# A nanobody against a Eubacteriales monooxygenase

The binder covers one face of a helix and an adjoining strand on a monooxygenase from Eubacteriales (the sequence may be a single domain of it). Small hydrophobic side chains line this surface, with polar and charged ones around them.

Target: MSVLLFMKMDLGVEKDNFDEVIENAFDESGVKRMLGLPTLQWKIWGTDPVKREGCGCYLFADRKAAEVYAAQAVSMLGSREGVTNVTAQIWTISEEQTRITKGPIDLPMISELQASV

Starting nanobody: EVQLVESGGGLVQPGGSLRLSCAASGYTYGIYRTGWYRQAPGKGREFVAAIFDDGGTYYADSVKGRFTISRDNSKNTVYLQMNSLRAEDTAVYYCAAVRYDGTFRAYWGQGTQVTVSS

In silico complex, binder last:
């Protein structure tokens, strides 16, 4: 059953260089890591320059995989320069309502797309 | 509130061994993962090793086969046994514990210095 992982973090709170902090936090190695995550279907990456925050909204096909990643990510991301107060929460998806409102929860896992190409 | 205290750092010759300890105290309920990170002067903090509440372990490629993470639940302590130390292992080593109480959050110790003389 698919789950929604939501992560939030503070970016560059002690610095005036928010654009530089975003480049470091949303870097190529992070994107590549997402492409290799077990059971990840998609990720939406977000920022709020007023609050100086970043977020990620992930759709995982498997709750266990989401939990493993969340536990690794809160310390891993928090070890990066300019990234603090990293938190993660996992929600069960209300699938019927989500499909009616066109939430994209029926997409294949990223690993399945890469394998079928 | 989780408090972590690292110990066991010091000066050691190349090829030597050290065992680091990370003692958890305070509110230790719900610790899901404990890991070690290190930071050399002028560099970013990098992952070294982690142990999950189910006993699963993970290592950075640079330390596989030389370092071993373990846990003593009776002492709320996680260990990092470091063997075959090299100059490039010189760093401040930090312990991080991830607690889950409906939200995953990380807590950090203040670090312990490891110096491998070359």
């Amino acid at each position: 059953m698919s789950v929604l992982l939501f992560m939030k973090m503070d970016l560059g709170v002690e610095k005036d260089n928010f654009d530089e902090v975003i480049e470091n936090a949303f870097d190529e190695s992070g994107v590549k890591r997402m492409l290799g995550l077990p059971t990840l279907q998609w990720k939406i990456w977000g920022t709020d320059p007023v609050k100086r925050e970043g977020c990620g909204c992930y759709l995982f096909a498997d709750r266990k995989a989401a939990e493993v990643y969340a536990a690794q990510a809160v310390s891993m991301l928090g070890s990066r320069e300019g990234v603090t107060n990293v938190t993660a929460q996992i929600w069960t998806i209300s699938e019927e309502q989500t499909r009616i409102t066109k939430g994209p929860i029926d997409l294949p896992m990223i690993s399945e797309l890469q394998a079928s190409v | 509130e989780v408090q972590l205290v690292e110990s066991g750092g010091g000066l050691v010759q190349p090829g030597g061994s050290l065992r680091l300890s990370c003692a958890a105290s305070g509110y230790t309920y719900g610790i899901y993962r404990t890991g070690w990170y290190r930071q050399a002067p002028g560099k970013g903090r990098e992952f070294v090793a982690a142990i999950f509440d189910d006993g699963g372990t993970y290592y950075a490629d640079s330390v596989k086969g030389r370092f071993t993470i373990s846990r003593d639940n009776s002492k709320n302590t996680v260990y990092l046994q470091m063997n075959s130390l090299r100059a490039e292992d010189t760093a401040v080593y930090y312990c991080a514990a991830v607690r889950y109480d409906g939200t995953f959050r990380a807590y950090w110790g203040q670090g312990t210095q490891v110096t491998v003389s070359s």

Numbering runs sequentially along each chain and follows no antibody scheme. All structures and binding changes here come from computation on predicted interfaces, not from measurement. Each variant is built on the best design so far, called the baseline.

## The CDR loops along the helix and strand

The first variant is Y32L/G102L. The binder's Tyr32, in CDR1, rests on the target's Ala71, while Gly102, in CDR3, grazes the target's Ala88 and Gln89. Taken together, the changes appear to disfavor binding strongly. The model cannot place this variant reliably, so its contacts are unknown. Losing the aromatic ring or crowding the glycine site could be responsible.

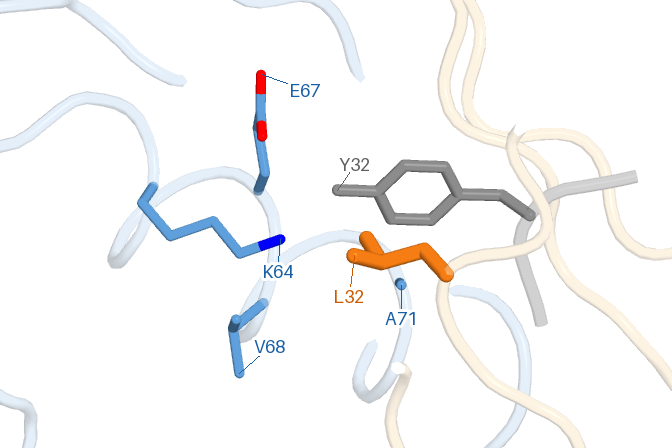
Y32L near the target's Lys64, Glu67, Val68 and Ala71, with the old side chain gray, the new one orange and target residues blue. Here and below, any dashes link polar atoms that lie close in one sampled model; only those that persist from model to model count as bonds in the text.

G102N/T103N alters the same glycine and its neighbor Thr103, which lies against the target's Thr87 and Gln89 and hydrogen-bonds to the latter. The resulting complex is likely far looser than the baseline's. No trustworthy pose emerges. Asparagine can form hydrogen bonds, but may not reproduce threonine's fit against the strand.

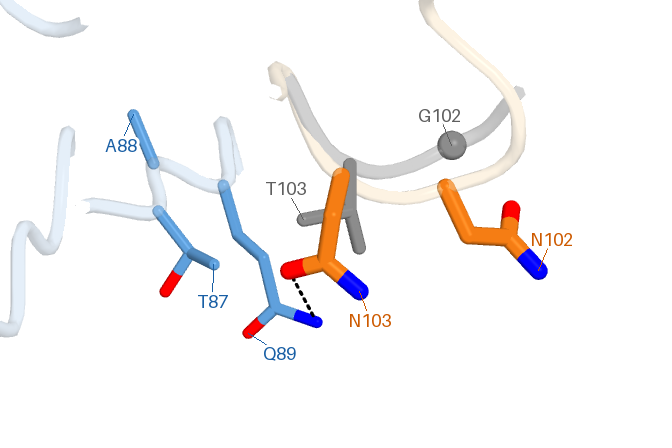
G102N/T103N beside the target's Thr87, Ala88 and Gln89.

V98I/F104L changes the middle of the CDR3 contact. Val98 touches the target's Ala71 and Val74. Phe104 lies among the target's Glu67, Ala70, Ala71, Val74, Ala88 and Ile90, and forms a backbone-to-backbone hydrogen bond with Ala88. This variant is predicted to bind worse, and its placement is uncertain. Both sites stay hydrophobic, which suggests that shape matters too.

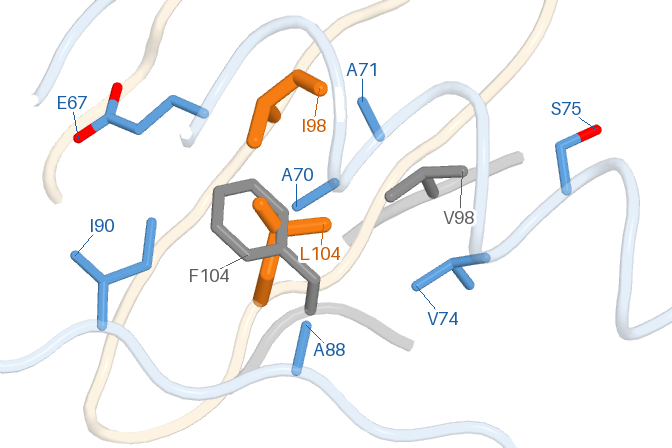
V98I/F104L among the target's Glu67, Ala70, Ala71, Val74, Ala88 and Ile90.

Next, F104L/A106V is examined, replacing that same ring along with Ala106, which sits against the target's Val74 and Ser75. Predicted binding is greatly diminished, with no dependable pose. Leucine may underfill the space between helix and strand, while valine may be too bulky for the alanine site.

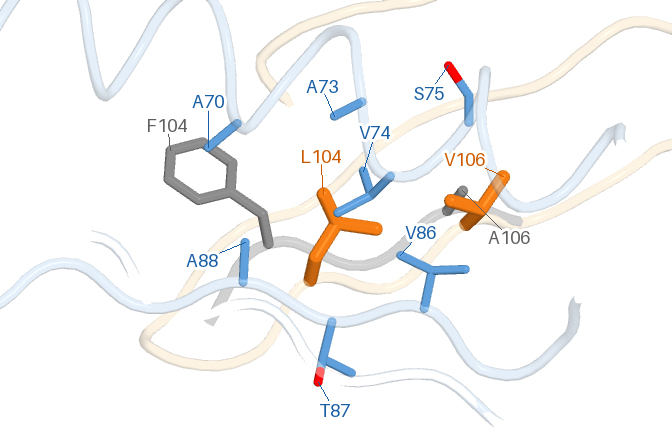
F104L/A106V laid onto the baseline's pose, near the target's Ala70, Val74, Ser75 and Ala88.

In F52Y/R105D, CDR2's Phe52 starts out against the target's Val68, and CDR3's Arg105 only brushes the target's Val74, Val86 and Thr87. The pair appears to disfavor binding heavily. The model settles on no convincing arrangement, so the effects of the added hydroxyl and the reversed charge remain unexplained.

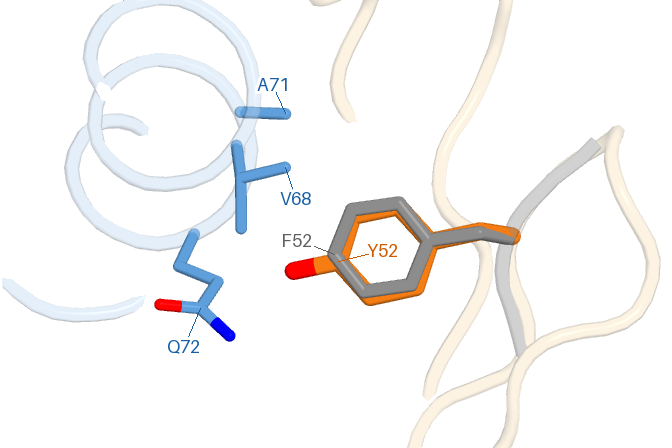
F52Y laid onto the baseline's pose, by the target's Val68, Ala71 and Gln72.

F104W/R105P replaces the phenylalanine between helix and strand and the lightly engaged arginine after it. The complex is likely much looser than with the baseline, and its geometry is unresolved. Tryptophan may be too large, or proline may distort the backbone beside the hydrogen bond to the target's Ala88.

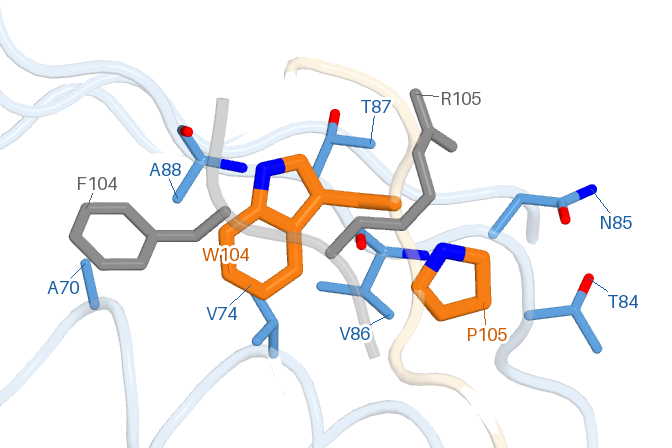
F104W/R105P laid onto the baseline's pose, near the target's Ala70, Val74, Val86, Thr87 and Ala88.

Y58I/T103G combines CDR2's Tyr58, which has no consistent target contact, with Thr103, the partner of the target's Thr87 and Gln89. This variant is expected to bind far worse and cannot be positioned with confidence. Glycine removes the threonine side chain and frees the backbone, a plausible cost, though the change at 58 may contribute.

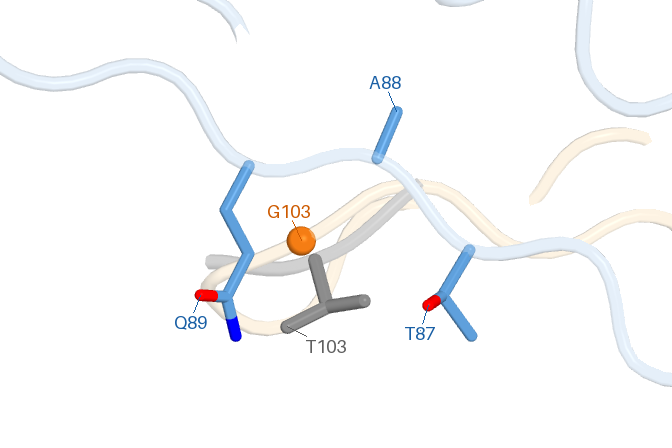
T103G opposite the target's Thr87, Ala88 and Gln89.

With F52W/V98I, both changes enlarge residues facing the helix: Phe52 at the target's Val68, and Val98 at its Ala71 and Val74. Modelled binding is sharply diminished. There is no reliable pose to inspect, but extra bulk could hold the binder away from these short target side chains.

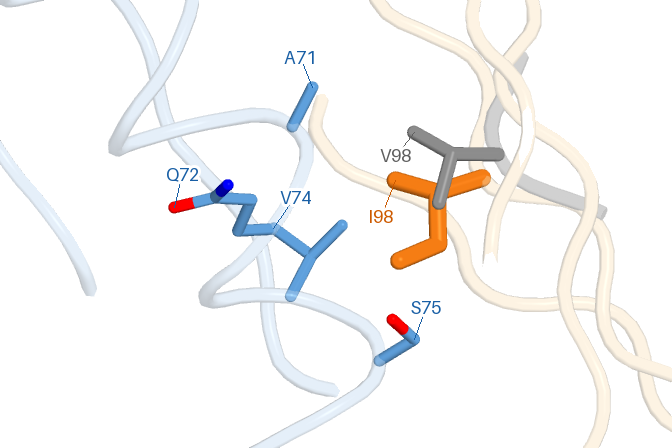
V98I laid onto the baseline's pose, near the target's Ala71, Gln72, Val74 and Ser75.

V98S/T103L makes the contact with the target's Ala71 and Val74 polar, and the contact with its Thr87 and Gln89 hydrophobic. The combination appears to disfavor binding, and the pose is doubtful. Serine offers less nonpolar surface than valine, and leucine's side chain cannot hydrogen-bond. The starting design remains the baseline.

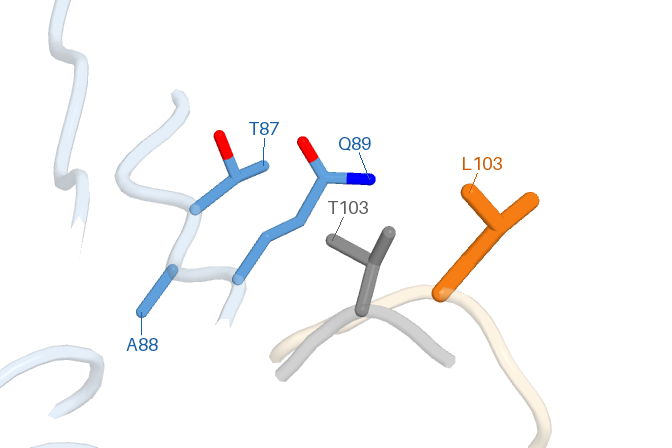
T103L laid onto the baseline's pose, beside the target's Thr87, Ala88 and Gln89.

## CDR1 and CDR2 at the helix

G30N/R33M changes CDR1. Gly30 makes no lasting target contact, whereas Arg33 lies against the target's Ala71 and Gln72 and hydrogen-bonds to its Ser75. The new complex is likely tighter than the baseline's. Asn30 stays clear of the target, and Met33 keeps the Ala71 contact without the hydrogen bond. A flexible, uncharged side chain may suit this partly hydrophobic patch, although Asn30 could help indirectly. Both changes enter the baseline.

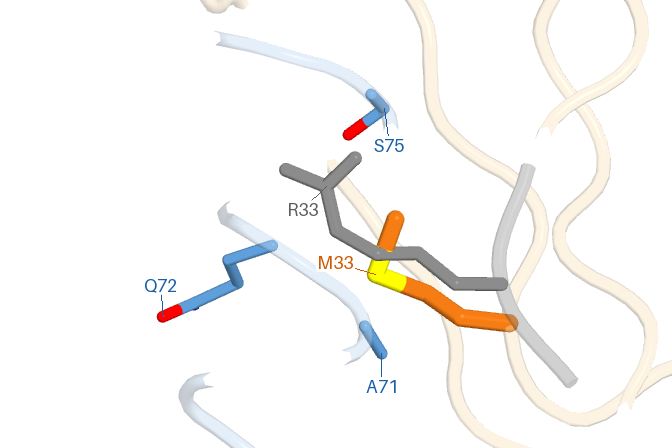
R33M facing the target's Ala71, Gln72 and Ser75.

G56D/Y58D puts acidic residues at CDR2 positions where neither Gly56 nor Tyr58 steadily touches the target. This variant is predicted to bind better. Asp56 makes no consistent contact and Asp58 just reaches the target's Gln72, so direct contacts explain little. An effect on loop shape or overall charge is possible. Both changes are carried forward.

In this baseline, the binder's Met33 touches the target's Gln72 as well as Ala71. Its Tyr32 contacts and hydrogen-bonds to the target's Glu67, and its Asp54 forms a salt bridge with the target's Lys64.

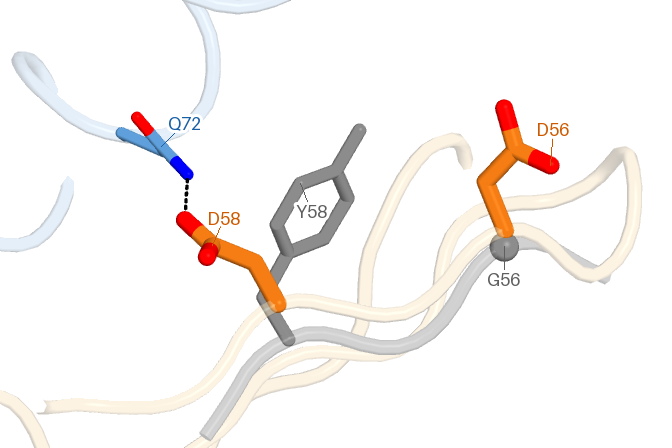
G56D/Y58D with the target's Gln72.

M33L/F52N is examined next, altering that methionine and the phenylalanine on the target's Val68. Predicted binding is diminished. Leu33 keeps methionine's partners, but Asn52 loses Val68, and the binder's Tyr32 leaves the target's Glu67. In the framework, Tyr37 gains a hydrogen bond to the backbone of the target's Met76 and a contact with its Ser79, while Trp108 reaches the target's Gly78. The binder may be tilting toward that end of the helix without making up its losses.

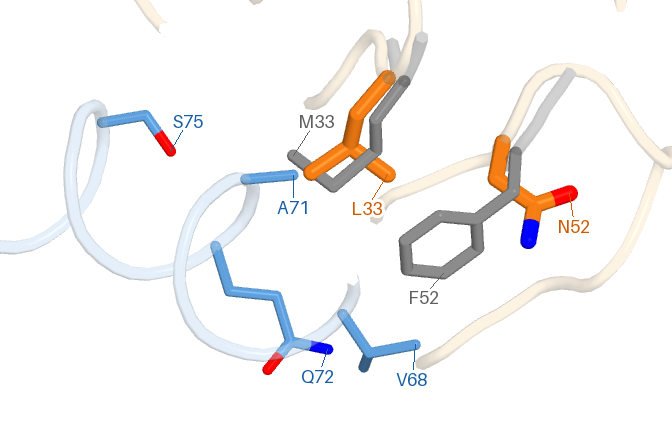
M33L/F52N against the target's Val68, Ala71, Gln72 and Ser75.

## The aromatic contacts and their neighbors

F52N/F104Y changes the ring on the target's Val68 and the ring between its helix and strand. Together, the changes appear to disfavor binding. Asn52 again loses Val68. Tyr104 keeps the backbone bond to the target's Ala88 but loses its Glu67 and Ile90. The same framework contacts appear, while the Tyr32–Glu67 contacts and Asp54–Lys64 salt bridge between binder and target disappear. The recurring shift suggests that Phe52 helps seat the binder, though neither variant isolates F52N.

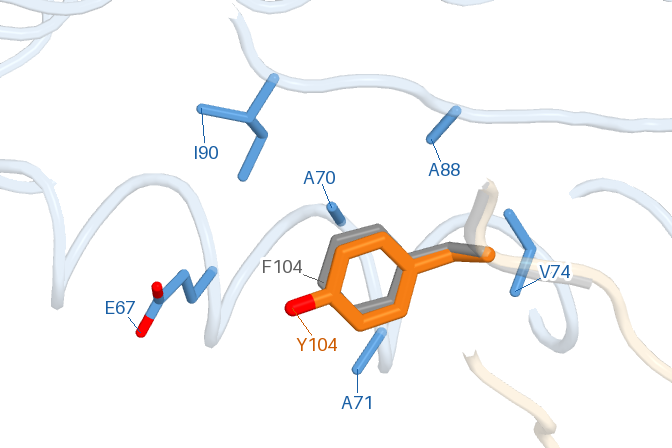
F104Y among the target's Glu67, Ala70, Ala71, Val74, Ala88 and Ile90.

F52M/F104V exchanges those same rings, on the target's Val68 and between its Ala70 and Ile90, for aliphatic side chains. The complex is likely far looser than with the baseline, and no credible pose is found. Valine in particular seems too short to span the surface phenylalanine covers.

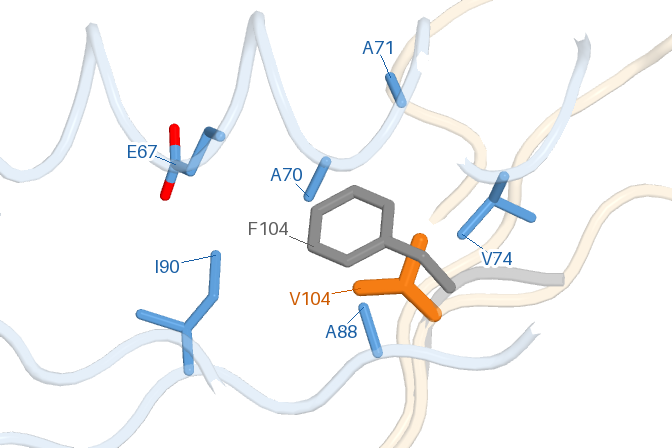
F104V with the target's Glu67, Ala70, Ala71, Val74, Ala88 and Ile90.

M33E/D56G replaces the methionine on the target's Ala71 and Gln72 and returns the non-contacting Asp56 to glycine. This variant is expected to bind much worse. Glu33 only skims the target's Ala71, Gln72 and Ser75, and Gly56 makes no steady contact. The binder's Tyr32 and Phe52 lose the target's Glu67 and Val68, respectively, while Tyr37 gains the Met76 backbone bond and Ser79 contact. A carboxylate is probably costly to bury here, but losing Asp56 may also matter.

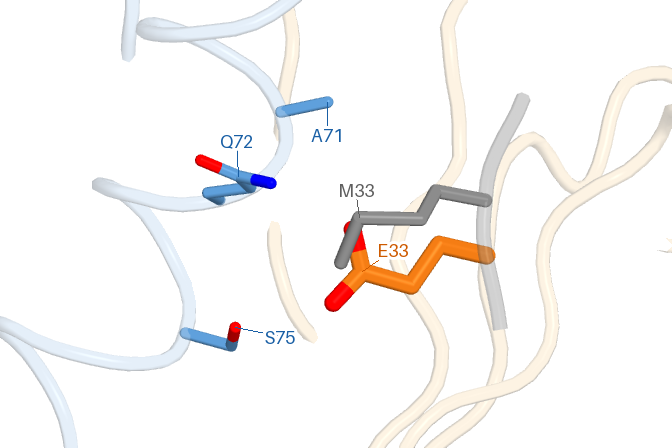
M33E facing the target's Ala71, Gln72 and Ser75.

F52I/G102T is examined at the residue covering the target's Val68 and the glycine grazing its Ala88 and Gln89. Modelled binding is diminished. Ile52 still touches Val68 and Thr102 makes the same faint contacts as glycine, so the contacts do not explain the loss.

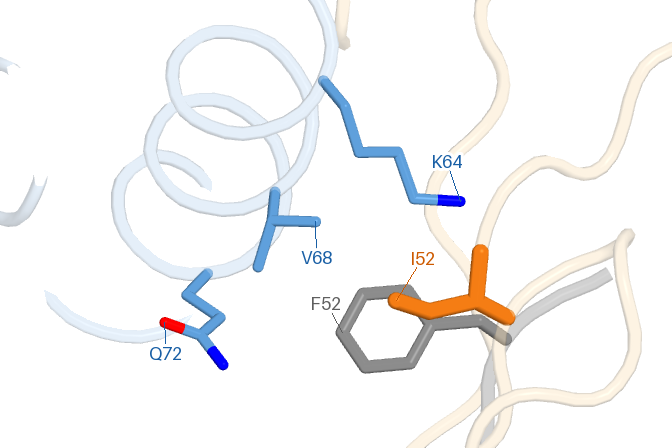
F52I near the target's Lys64, Val68 and Gln72.

T103S/R105Q changes the threonine on the target's Thr87 and Gln89 and the arginine brushing its Val74, Val86 and Thr87. The pair appears to disfavor binding. Ser103 hydrogen-bonds to the backbone of the target's Ala88, giving up threonine's packing and its bond to Gln89. Gln105 lightly touches the target's Val74 and Thr87. Threonine's methyl group may both supply packing and orient the hydroxyl.

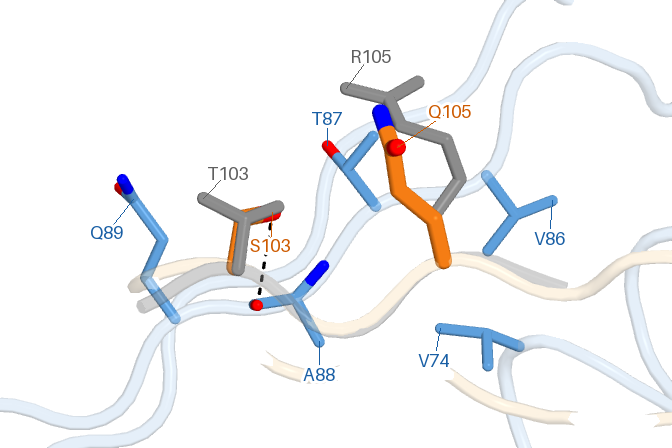
T103S/R105Q along the target's Val74, Val86, Thr87, Ala88 and Gln89.

## What the target wants

The best design carries G30N/R33M/G56D/Y58D. It is predicted to bind far better than the start, with moderate confidence in the modelled interface.

Final nanobody: EVQLVESGGGLVQPGGSLRLSCAASGYTYNIYMTGWYRQAPGKGREFVAAIFDDGDTDYADSVKGRFTISRDNSKNTVYLQMNSLRAEDTAVYYCAAVRYDGTFRAYWGQGTQVTVSS

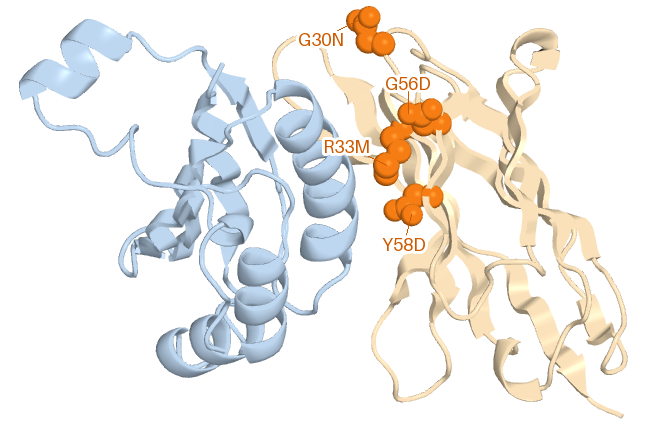
The final complex, with the target pale blue, the binder pale orange and side chains that differ from the start as orange spheres.

The predictions favor keeping the CDR3 contacts. Phe104 bridges the target's helix and strand and pairs with the backbone of its Ala88. Thr103 both packs against and hydrogen-bonds to the target's Gln89, while compact Val98 and Ala106 flank its Val74.

Along the helix, they favor flexible, uncharged Met33 over the target's Ala71 and Gln72, and aromatic Phe52 over its Val68. The binder's Tyr32 and Asp54 supply polar partners for the target's Glu67 and Lys64, and framework Tyr37, Arg45 and Trp108 cover the region from the target's Ser75 to Ser79. Asn30, Asp56 and Asp58 accompany the predicted gains with little or no direct contact.

The predictions argue against replacing either phenylalanine or Thr103, enlarging Gly102, Val98 or Ala106, or placing an acid at 33. Because every variant combines changes, these preferences for individual positions remain inferences.